Designing a minibinder against a Pseudomonas phage head protein

How does a small helical protein cover a surface that is partly oily, partly polar and partly charged? The target, a phage head protein from an unclassified Pseudomonas, poses this problem at a site where aromatic and aliphatic side chains lie beside arginines, glutamines and exposed loop backbone.

Target sequence, possibly a single domain: MQSPPCRRWLASHDPFWPRIDLTTLRHALDLCPSVSDVRLELATRVAVDHVAQDLAHWRKVLREQGYRYLEDLPVATDKQPGLACTYLRAVQVQTRQLLQRGFDSAAEVSHE

Starting binder, 88 residues: SIEKILKKIKKLIKEAKKAVDKGNFDKVIEILEKIDEYLDELDELYKKNGLDDKEYSSLLTAVFSLLFYIFIKLQEKEEEEEEEEEEN

The predicted pose of the binder on its target:
Amino acid sequence: MQSPPCRRWLASHDPFWPRIDLTTLRHALDLCPSVSDVRLELATRVAVDHVAQDLAHWRKVLREQGYRYLEDLPVATDKQPGLACTYLRAVQVQTRQLLQRGFDSAAEVSHE
Amino acid sequence: SIEKILKKIKKLIKEAKKAVDKGNFDKVIEILEKIDEYLDELDELYKKNGLDDKEYSSLLTAVFSLLFYIFIKLQEKEEEEEEEEEEN
Repeated sequence: MQSPPCRRWLASHDPFWPRIDLTTLRHALDLCPSVSDVRLELATRVAVDHVAQDLAHWRKVLREQGYRYLEDLPVATDKQPGLACTYLRAVQVQTRQLLQRGFDSAAEVSHE
Repeated sequence: SIEKILKKIKKLIKEAKKAVDKGNFDKVIEILEKIDEYLDELDELYKKNGLDDKEYSSLLTAVFSLLFYIFIKLQEKEEEEEEEEEEN
């Protein structure tokens, strides 16, 4: 049974950051079928870690004010992307970068 | 076109911060809607180009900082209202 770990949700190591829906992420990145679920998950984990490091001091400030989850800090209207939406967009951008770089390399290798 | 959109978003971030400082949150919401529309357009344009993602990532950090600033200013307004309620 070599079924891939079909994880729909990827949680950050710190529960402050929202979970990433890998199904939604695959659709948003418009990935070709050759990109495996395992490769997507690994790239997303790296991206999550990078974004969390870049934003660590803001997390510290918000936790000192008593907020446990980024999603608890919505903007005033449902029309506006909040901090959670911007975090997810940042993860998406870095995931795309990681996949494109390795994706290009994989294409060259498969030429053989 | 990416360069043009990046410039527009950077301008909108400055305008939003000014609006926050003036307490004009209706204007802030309007500007955030524009930024979100431009971010959607950037996502489409960057789909094929991984080498320039550093600029987009840096811009997203700036957008996050703006949203955080807005949140802090809304909290200060809420505290001001509580302080007024406890006036006497």

Every structure and effect here is computed rather than measured, with each outcome drawn from a comparison of predicted interfaces. Mutations are always in the binder. Each variant is made from, and compared with, the best design so far, called the parent sequence.

1. Hypothetically, would E33Q/L60V/Q75E make this binder worse at binding the target or better? In helix 2, E33 rests against target K79. In helix 3, L60 lies against target R89, A90 and V93, and Q75 hydrogen-bonds to target Y67. Prediction: Worse. The variant cannot be placed reliably on the target, so its contacts are unknown. Valine may be too short to fill the space of L60, but the mutations are not tested separately.

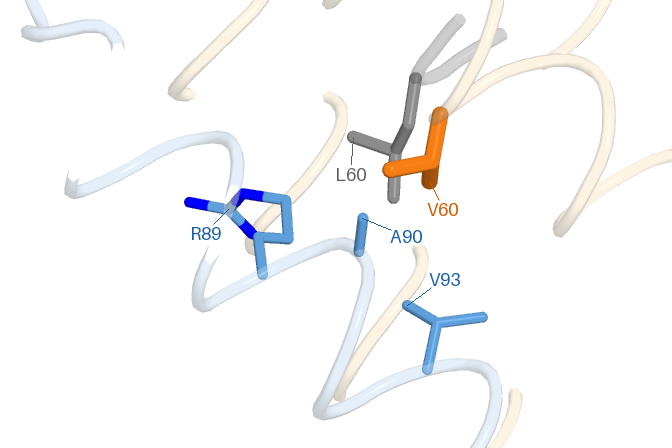
Binder L60V near target R89, A90 and V93, with the old side chain gray, the new one orange and target residues blue. These views use one predicted model apiece and draw its polar contacts as dashes; the description keeps to bonds found in a majority of the models.

2. How would you describe the impact of K54S on binding? K54, early in helix 3, has no consistent contact with the target. Prediction: Negligible, most likely. The serine grazes target Q97, and binder D53 gains a salt bridge to target R96. The position seems peripheral, and the starting design remains the parent sequence.

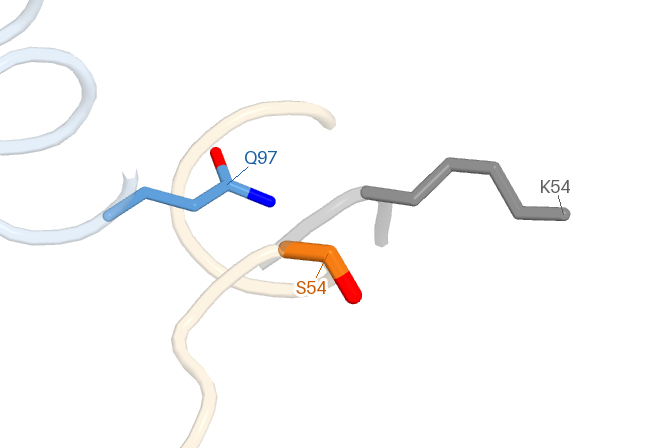
Binder K54S beside target Q97.

3. What happens to affinity for the target when L67Q is introduced? L67, in helix 3, sits against target L83 and T86. Prediction: Modelled affinity rises sharply. Glutamine keeps the contact with target L83 while hydrogen-bonding to target T86 and the backbone of target P81. Its methylene groups probably preserve some nonpolar packing, while its amide satisfies polar groups that leucine can only cover. L67Q joins the parent sequence.

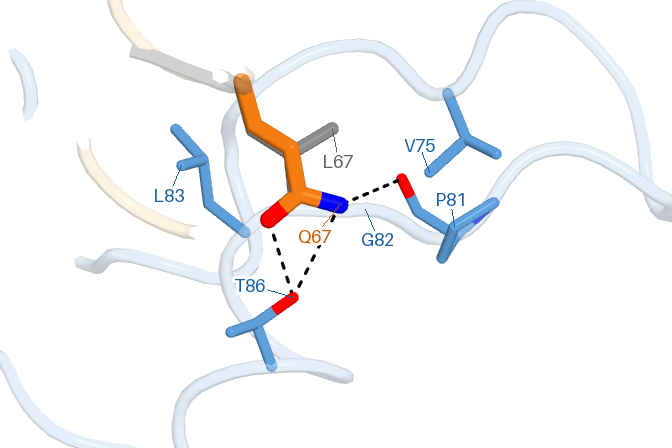
Binder L67Q among target P81, G82, L83 and T86.

4. Would K47I make the binder worse or better? K47, in helix 2, hydrogen-bonds to the backbone of target A28 and leans on target D30. Prediction: Much worse. Isoleucine lies against target R96 instead. Losing the hydrogen bond and a positive charge near an aspartate may be costly in this parent sequence, although that cost could depend on the rest of the interface.

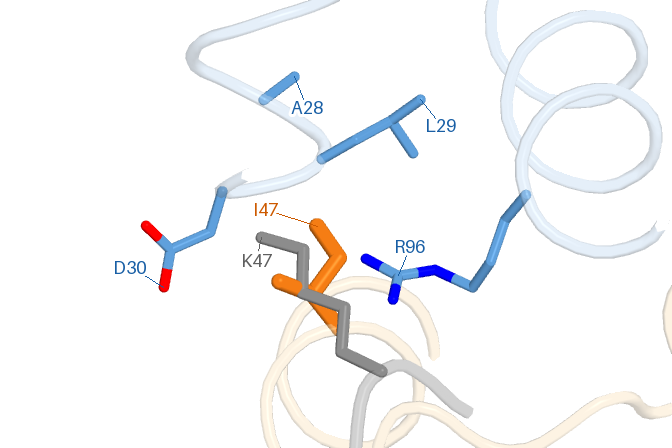
Binder K47I with target A28, L29, D30 and R96.

5. What is the impact of E33F/D43N/F64W on binding? E33 grazes target K79, D43 in helix 2 forms a salt bridge with target R89, and F64 in helix 3 nestles among target L55, W58, L70, L83 and T86. Prediction: Strongly negative, most likely. No dependable bound arrangement emerges. Asparagine removes a charge that pairs with the arginine, and tryptophan may overfill the hydrophobic patch, but neither can be singled out.

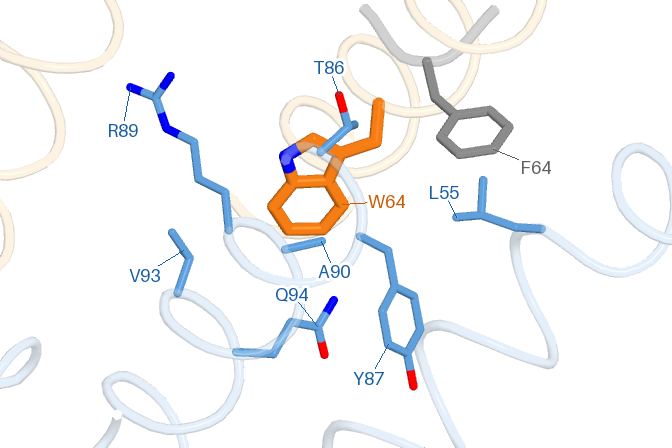
Binder F64W with target L55, T86, Y87 and A90.

6. What happens to affinity with L39E/K47R/S65N? L39, in helix 2, meets target R89 through packing and a backbone hydrogen bond. K47 contacts target A28 and D30, and S65, in helix 3, touches target W58. Prediction: Computed affinity falls. E39 forms a salt bridge with target R89 but loses the backbone bond, R47 shifts to target R96, and N65 hydrogen-bonds to target W58. Binder D53 also leaves target V93. The new polar contacts apparently fail to repay those lost.

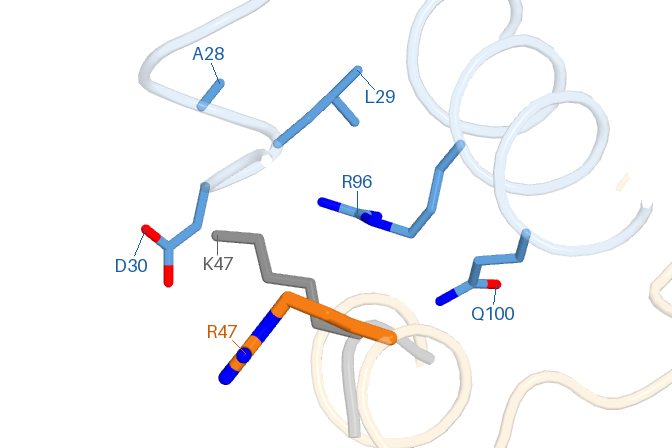
Binder K47R with target A28, D30, R96 and Q100.

7. Hypothetically, would D43E/L51F/F68L weaken or strengthen binding? D43 pairs with target R89, the loop residue L51 brushes target Q100, and F68, in helix 3, presses against target W58, V61 and L62. Prediction: Binding is expected to weaken. E43 loses the salt bridge, F51 finds no lasting partner, and L68 contacts target W58, L62 and L83. The backbone bond between binder L39 and target R89 also disappears. Glutamate may hold the same charge at an unsuitable distance, and losing the aromatic ring could add to the cost.

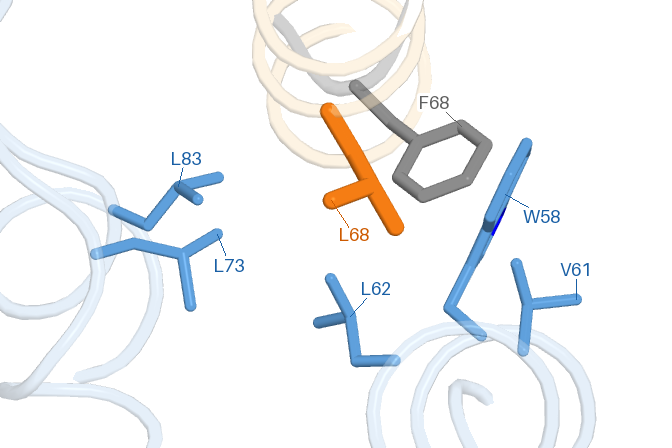
Binder F68L among target W58, V61, L62 and L83.

8. How would you describe the effect of D53V/F64Y/F71V? The loop residue D53 touches target V93 and Q97 and pairs with target R96. F64 occupies the patch around target L55, and F71, in helix 3, meets target Y67, L73 and P74. Prediction: Negative, most likely. V53 gives up the salt bridge, Y64 hydrogen-bonds to target D54 while leaving target W58, L70 and L83, and V71 retains only target P74. Poorer hydrophobic packing along helix 3 is a plausible cause.

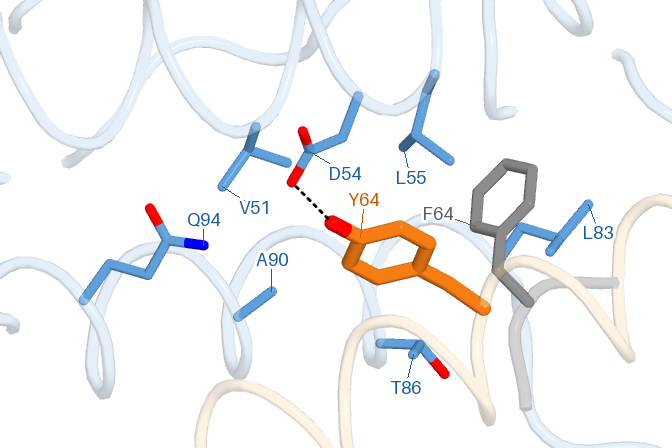
Binder F64Y with target V51, D54, L55, T86 and A90.

9. What happens to affinity when Y56I is introduced? Y56, in helix 3, lies against target V93. Prediction: Modelled affinity falls steeply. Isoleucine still reaches that valine, but binder D53 no longer does, and binder L39 loses its backbone bond to target R89. The broad tyrosine side chain may help seat neighbouring parts of the binder in a way that a branched one cannot.

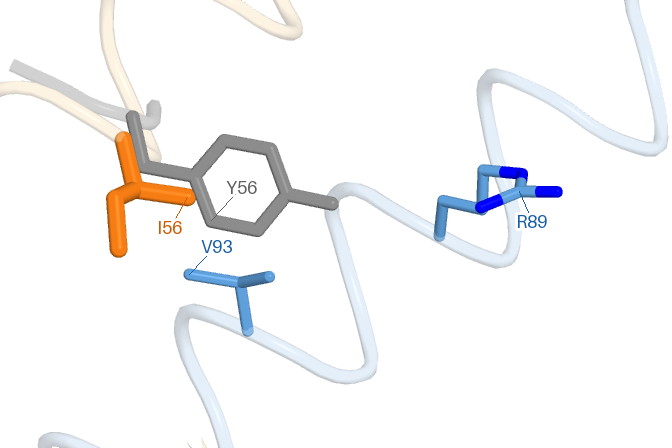
Binder Y56I beside target R89 and V93.

10. Would L51E make the binder worse or better? L51, in the loop between helices 2 and 3, makes only glancing contact with target Q100. Prediction: Better. Glutamate has no persistent partner on the target, so the contacts do not explain the gain. A charged side chain may simply suit this loop better than an oily one. L51E is carried forward alongside L67Q.

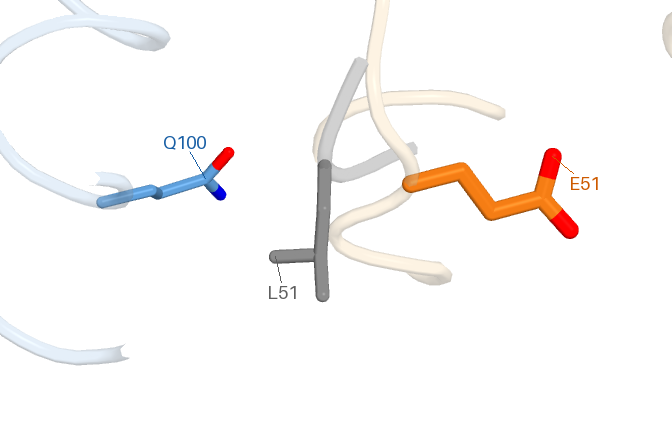
Binder L51E near target Q100.

11. What impact does S57L have on binding? S57, in helix 3, just reaches target V93 and Q94. Prediction: Negligible, most likely. Leucine settles more fully against both, and binder D52 gains a hydrogen bond to target Q97. Covering a polar glutamine may offset the extra packing. The parent sequence keeps its serine.

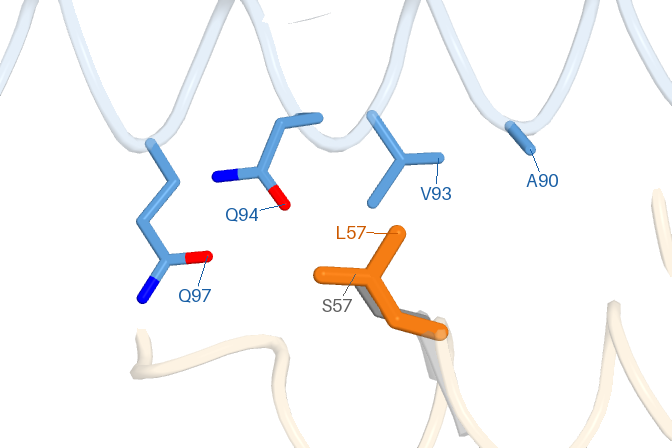
Binder S57L with target A90, V93, Q94 and Q97.

12. How does affinity respond to V63T? V63, in helix 3, rests on target T86. Prediction: Computed affinity falls sharply. Threonine touches the same residue, while binder T61 loses contact with target W58 and binder I29 gains contact with target T77. Since valine and threonine have nearly the same shape, the likely cost is chemical: a hydroxyl replaces a methyl group and may shed water without gaining a hydrogen bond to the target.

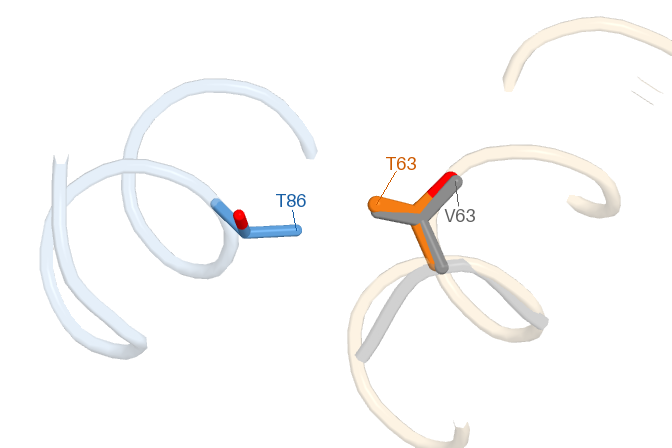
Binder V63T beside target T86.

13. Hypothetically, would L32A/E33Y/D53V make binding worse or better? In helix 2, L32 skims target Q80 and E33 skims target K79. D53 contacts target V93 and Q97 and forms a salt bridge with target R96. Prediction: Neither better nor worse. A32 stays marginal, and Y33 hydrogen-bonds to the backbone of target T77. V53 loses the salt bridge but keeps its packing and adds a backbone hydrogen bond to target Q97. Gains and losses may cancel, and the variant is not kept.

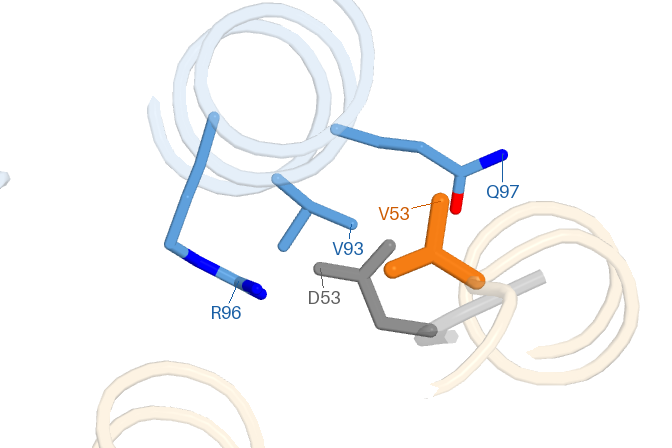
Binder D53V with target V93, R96 and Q97.

14. How would you describe the impact of L39K/D43Q/F68Q? L39 and D43 both engage target R89, and F68 covers target W58, V61 and L62. Prediction: Strongly negative, most likely. The binder's placement becomes too uncertain to assign contacts. Adding a positive charge near the arginine, removing a negative one and putting an amide on a hydrophobic surface could each contribute.

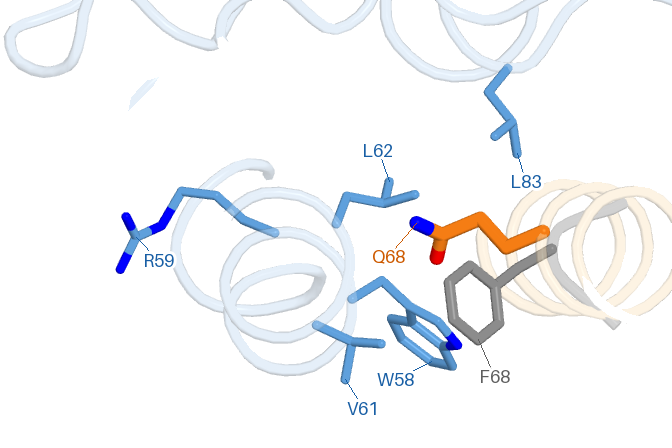
Binder F68Q, with the variant overlaid on the parent sequence's pose, near target W58, V61 and L62.

15. What happens to affinity when E33D/Y56F/S65F is introduced? E33 lightly touches target K79, Y56 rests on target V93, and S65 lies against target W58. Prediction: Modelled affinity falls. Each new residue keeps the same partner, but binder D43 switches its salt bridge from target R89 to target R96. The missing tyrosine hydroxyl or the added bulk at binder position 65 may shift how the helices sit.

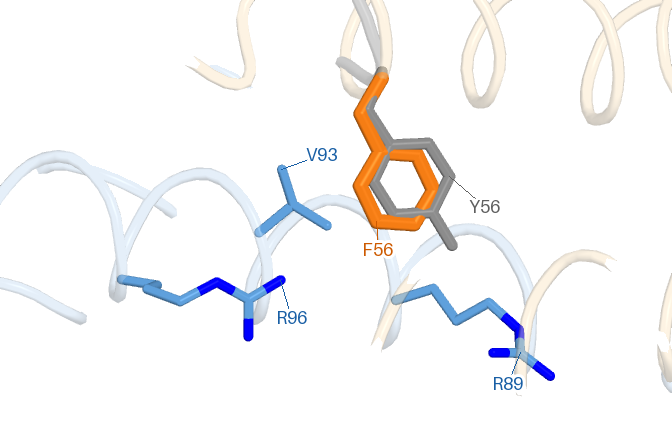
Binder Y56F with target R89, V93 and R96.

16. Would L39I/G50Q/D52E leave the binder worse or better? L39 lies against target R89 and makes a backbone hydrogen bond to it. In the loop, G50 grazes target Q100 and D52 has no regular partner. Prediction: Much worse. I39 keeps the packing but loses the hydrogen bond, while Q50 and E52 add no contacts. Binder D53 also leaves target Q97, and binder T61 leaves target W58. Branching close to the helix backbone, or the loss of a flexible loop glycine, may distort the fit.

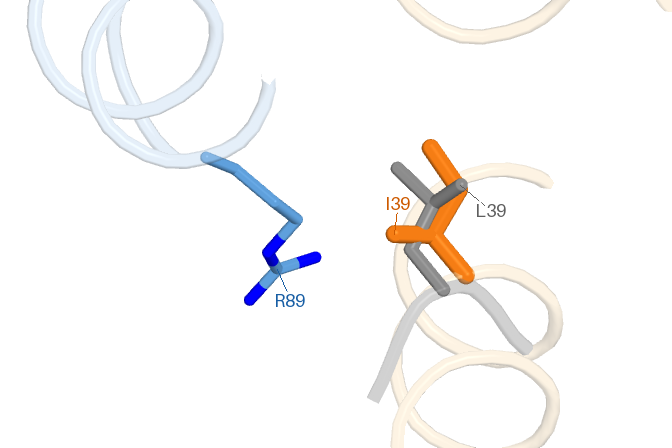
Binder L39I beside target R89.

17. What is the impact of K47I/F64L/S65N on binding? K47 hydrogen-bonds to the backbone of target A28, F64 sits among target L55, W58, L70, L83 and T86, and S65 touches target W58. Prediction: Positive, most likely. I47 only brushes the target, L64 fits against target L55, T86 and Y87, and N65 hydrogen-bonds to target W58. Binder F68 now reaches target W17 and L55, perhaps because leucine leaves it room. K47I alone fares badly in variant 4, and S65N is part of the setback in variant 6, so the benefit may depend on the combination. All three mutations enter the parent sequence.

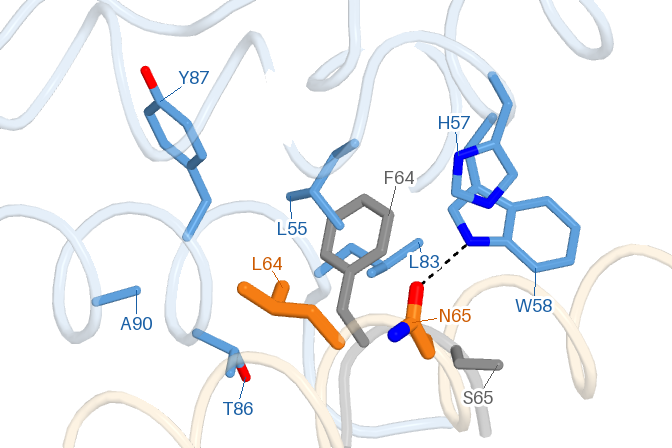
Binder F64L/S65N with target L55, W58, T86 and Y87.

18. What happens to affinity when F68L is introduced alone? F68 is now surrounded by target W17, L55, W58, L62, L70 and L83. Prediction: Computed affinity falls steeply. Leucine retains only target W58 and L83. The large, flat ring probably fills a hydrophobic hollow that leucine cannot span, which also fits the results of variants 7 and 14.

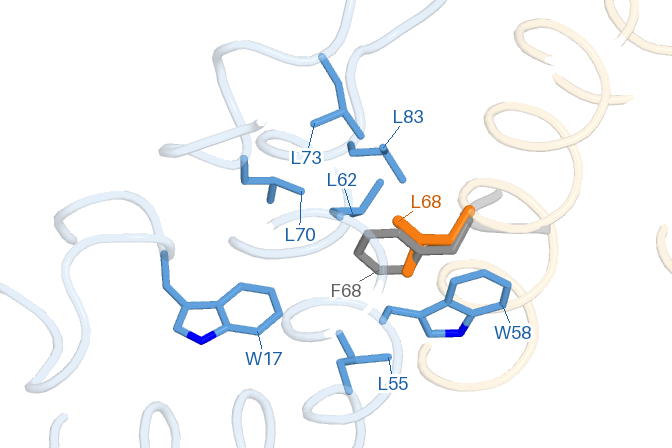
Binder F68L among target W17, L55, W58, L62, L70 and L83.

19. Hypothetically, would I47M make this binder worse or better? I47 has only faint contact with target A28, L29, D30 and R96. Prediction: Neither better nor worse. Methionine settles against target L29, and binder S57 gains a hydrogen bond to target Q97. Extra nonpolar contact at this edge of the site seems to add little, and the parent sequence keeps I47.

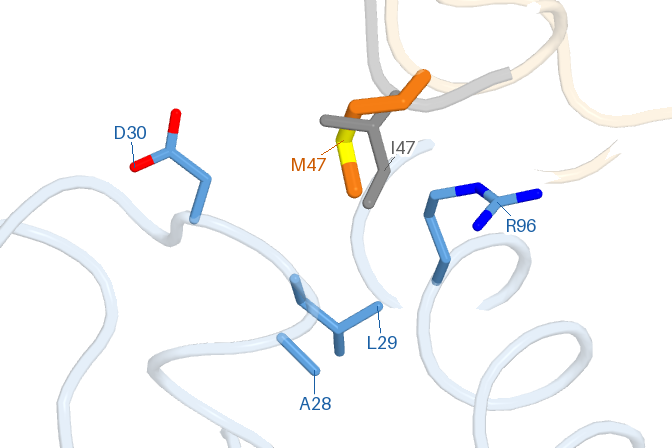
Binder I47M with target A28, L29, D30 and R96.

Which design comes out best? It is variant 17, which carries K47I/L51E/F64L/S65N/L67Q relative to the start. It is predicted to bind far better than the starting design, and its interface is modelled with confidence.

Final sequence: SIEKILKKIKKLIKEAKKAVDKGNFDKVIEILEKIDEYLDELDELYIKNGEDDKEYSSLLTAVLNLQFYIFIKLQEKEEEEEEEEEEN

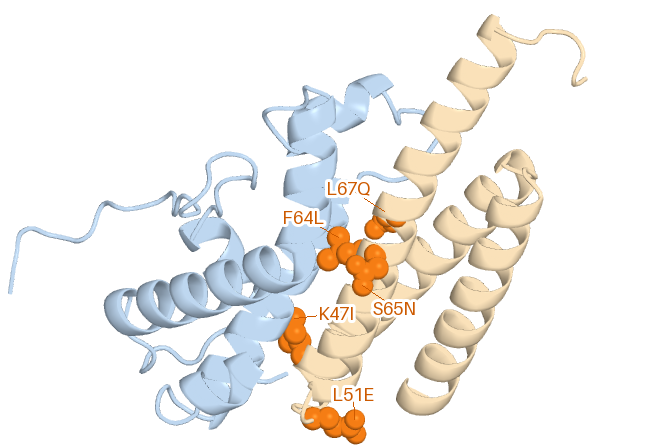
The final complex, with the target pale blue, the binder pale orange and side chains that differ from the start as orange spheres.

What does this target want from a binder? Along binder helix 3, the predictions favor hydrophobic side chains of well-matched size. The clearest case is F68, in the hollow around target W58. Beside it, L64 covers target L55 and Y87, F71 covers target L62, Y67 and L73, and Y56 and L60 lie on target V93. Amides suit the polar groups bordering this surface: binder Q67 bonds to target P81 and T86, and binder N65, favored only in a combination, bonds to target W58.

On helix 2, the predictions favor keeping binder D36, D40 and D43 paired with target R89, along with the backbone hydrogen bond from binder L39. In the loop, they prefer glutamate to leucine at position 51, while nearby positions 53, 54 and 57 tolerate some change.

What should be avoided? The single mutations F68L, Y56I and V63T each carry a large predicted cost, as does K47I without the accompanying changes at 64 and 65. Variants that replace binder L39 or D43, or enlarge the ring at position 64, also fare worse, although those mutations are only seen in combination.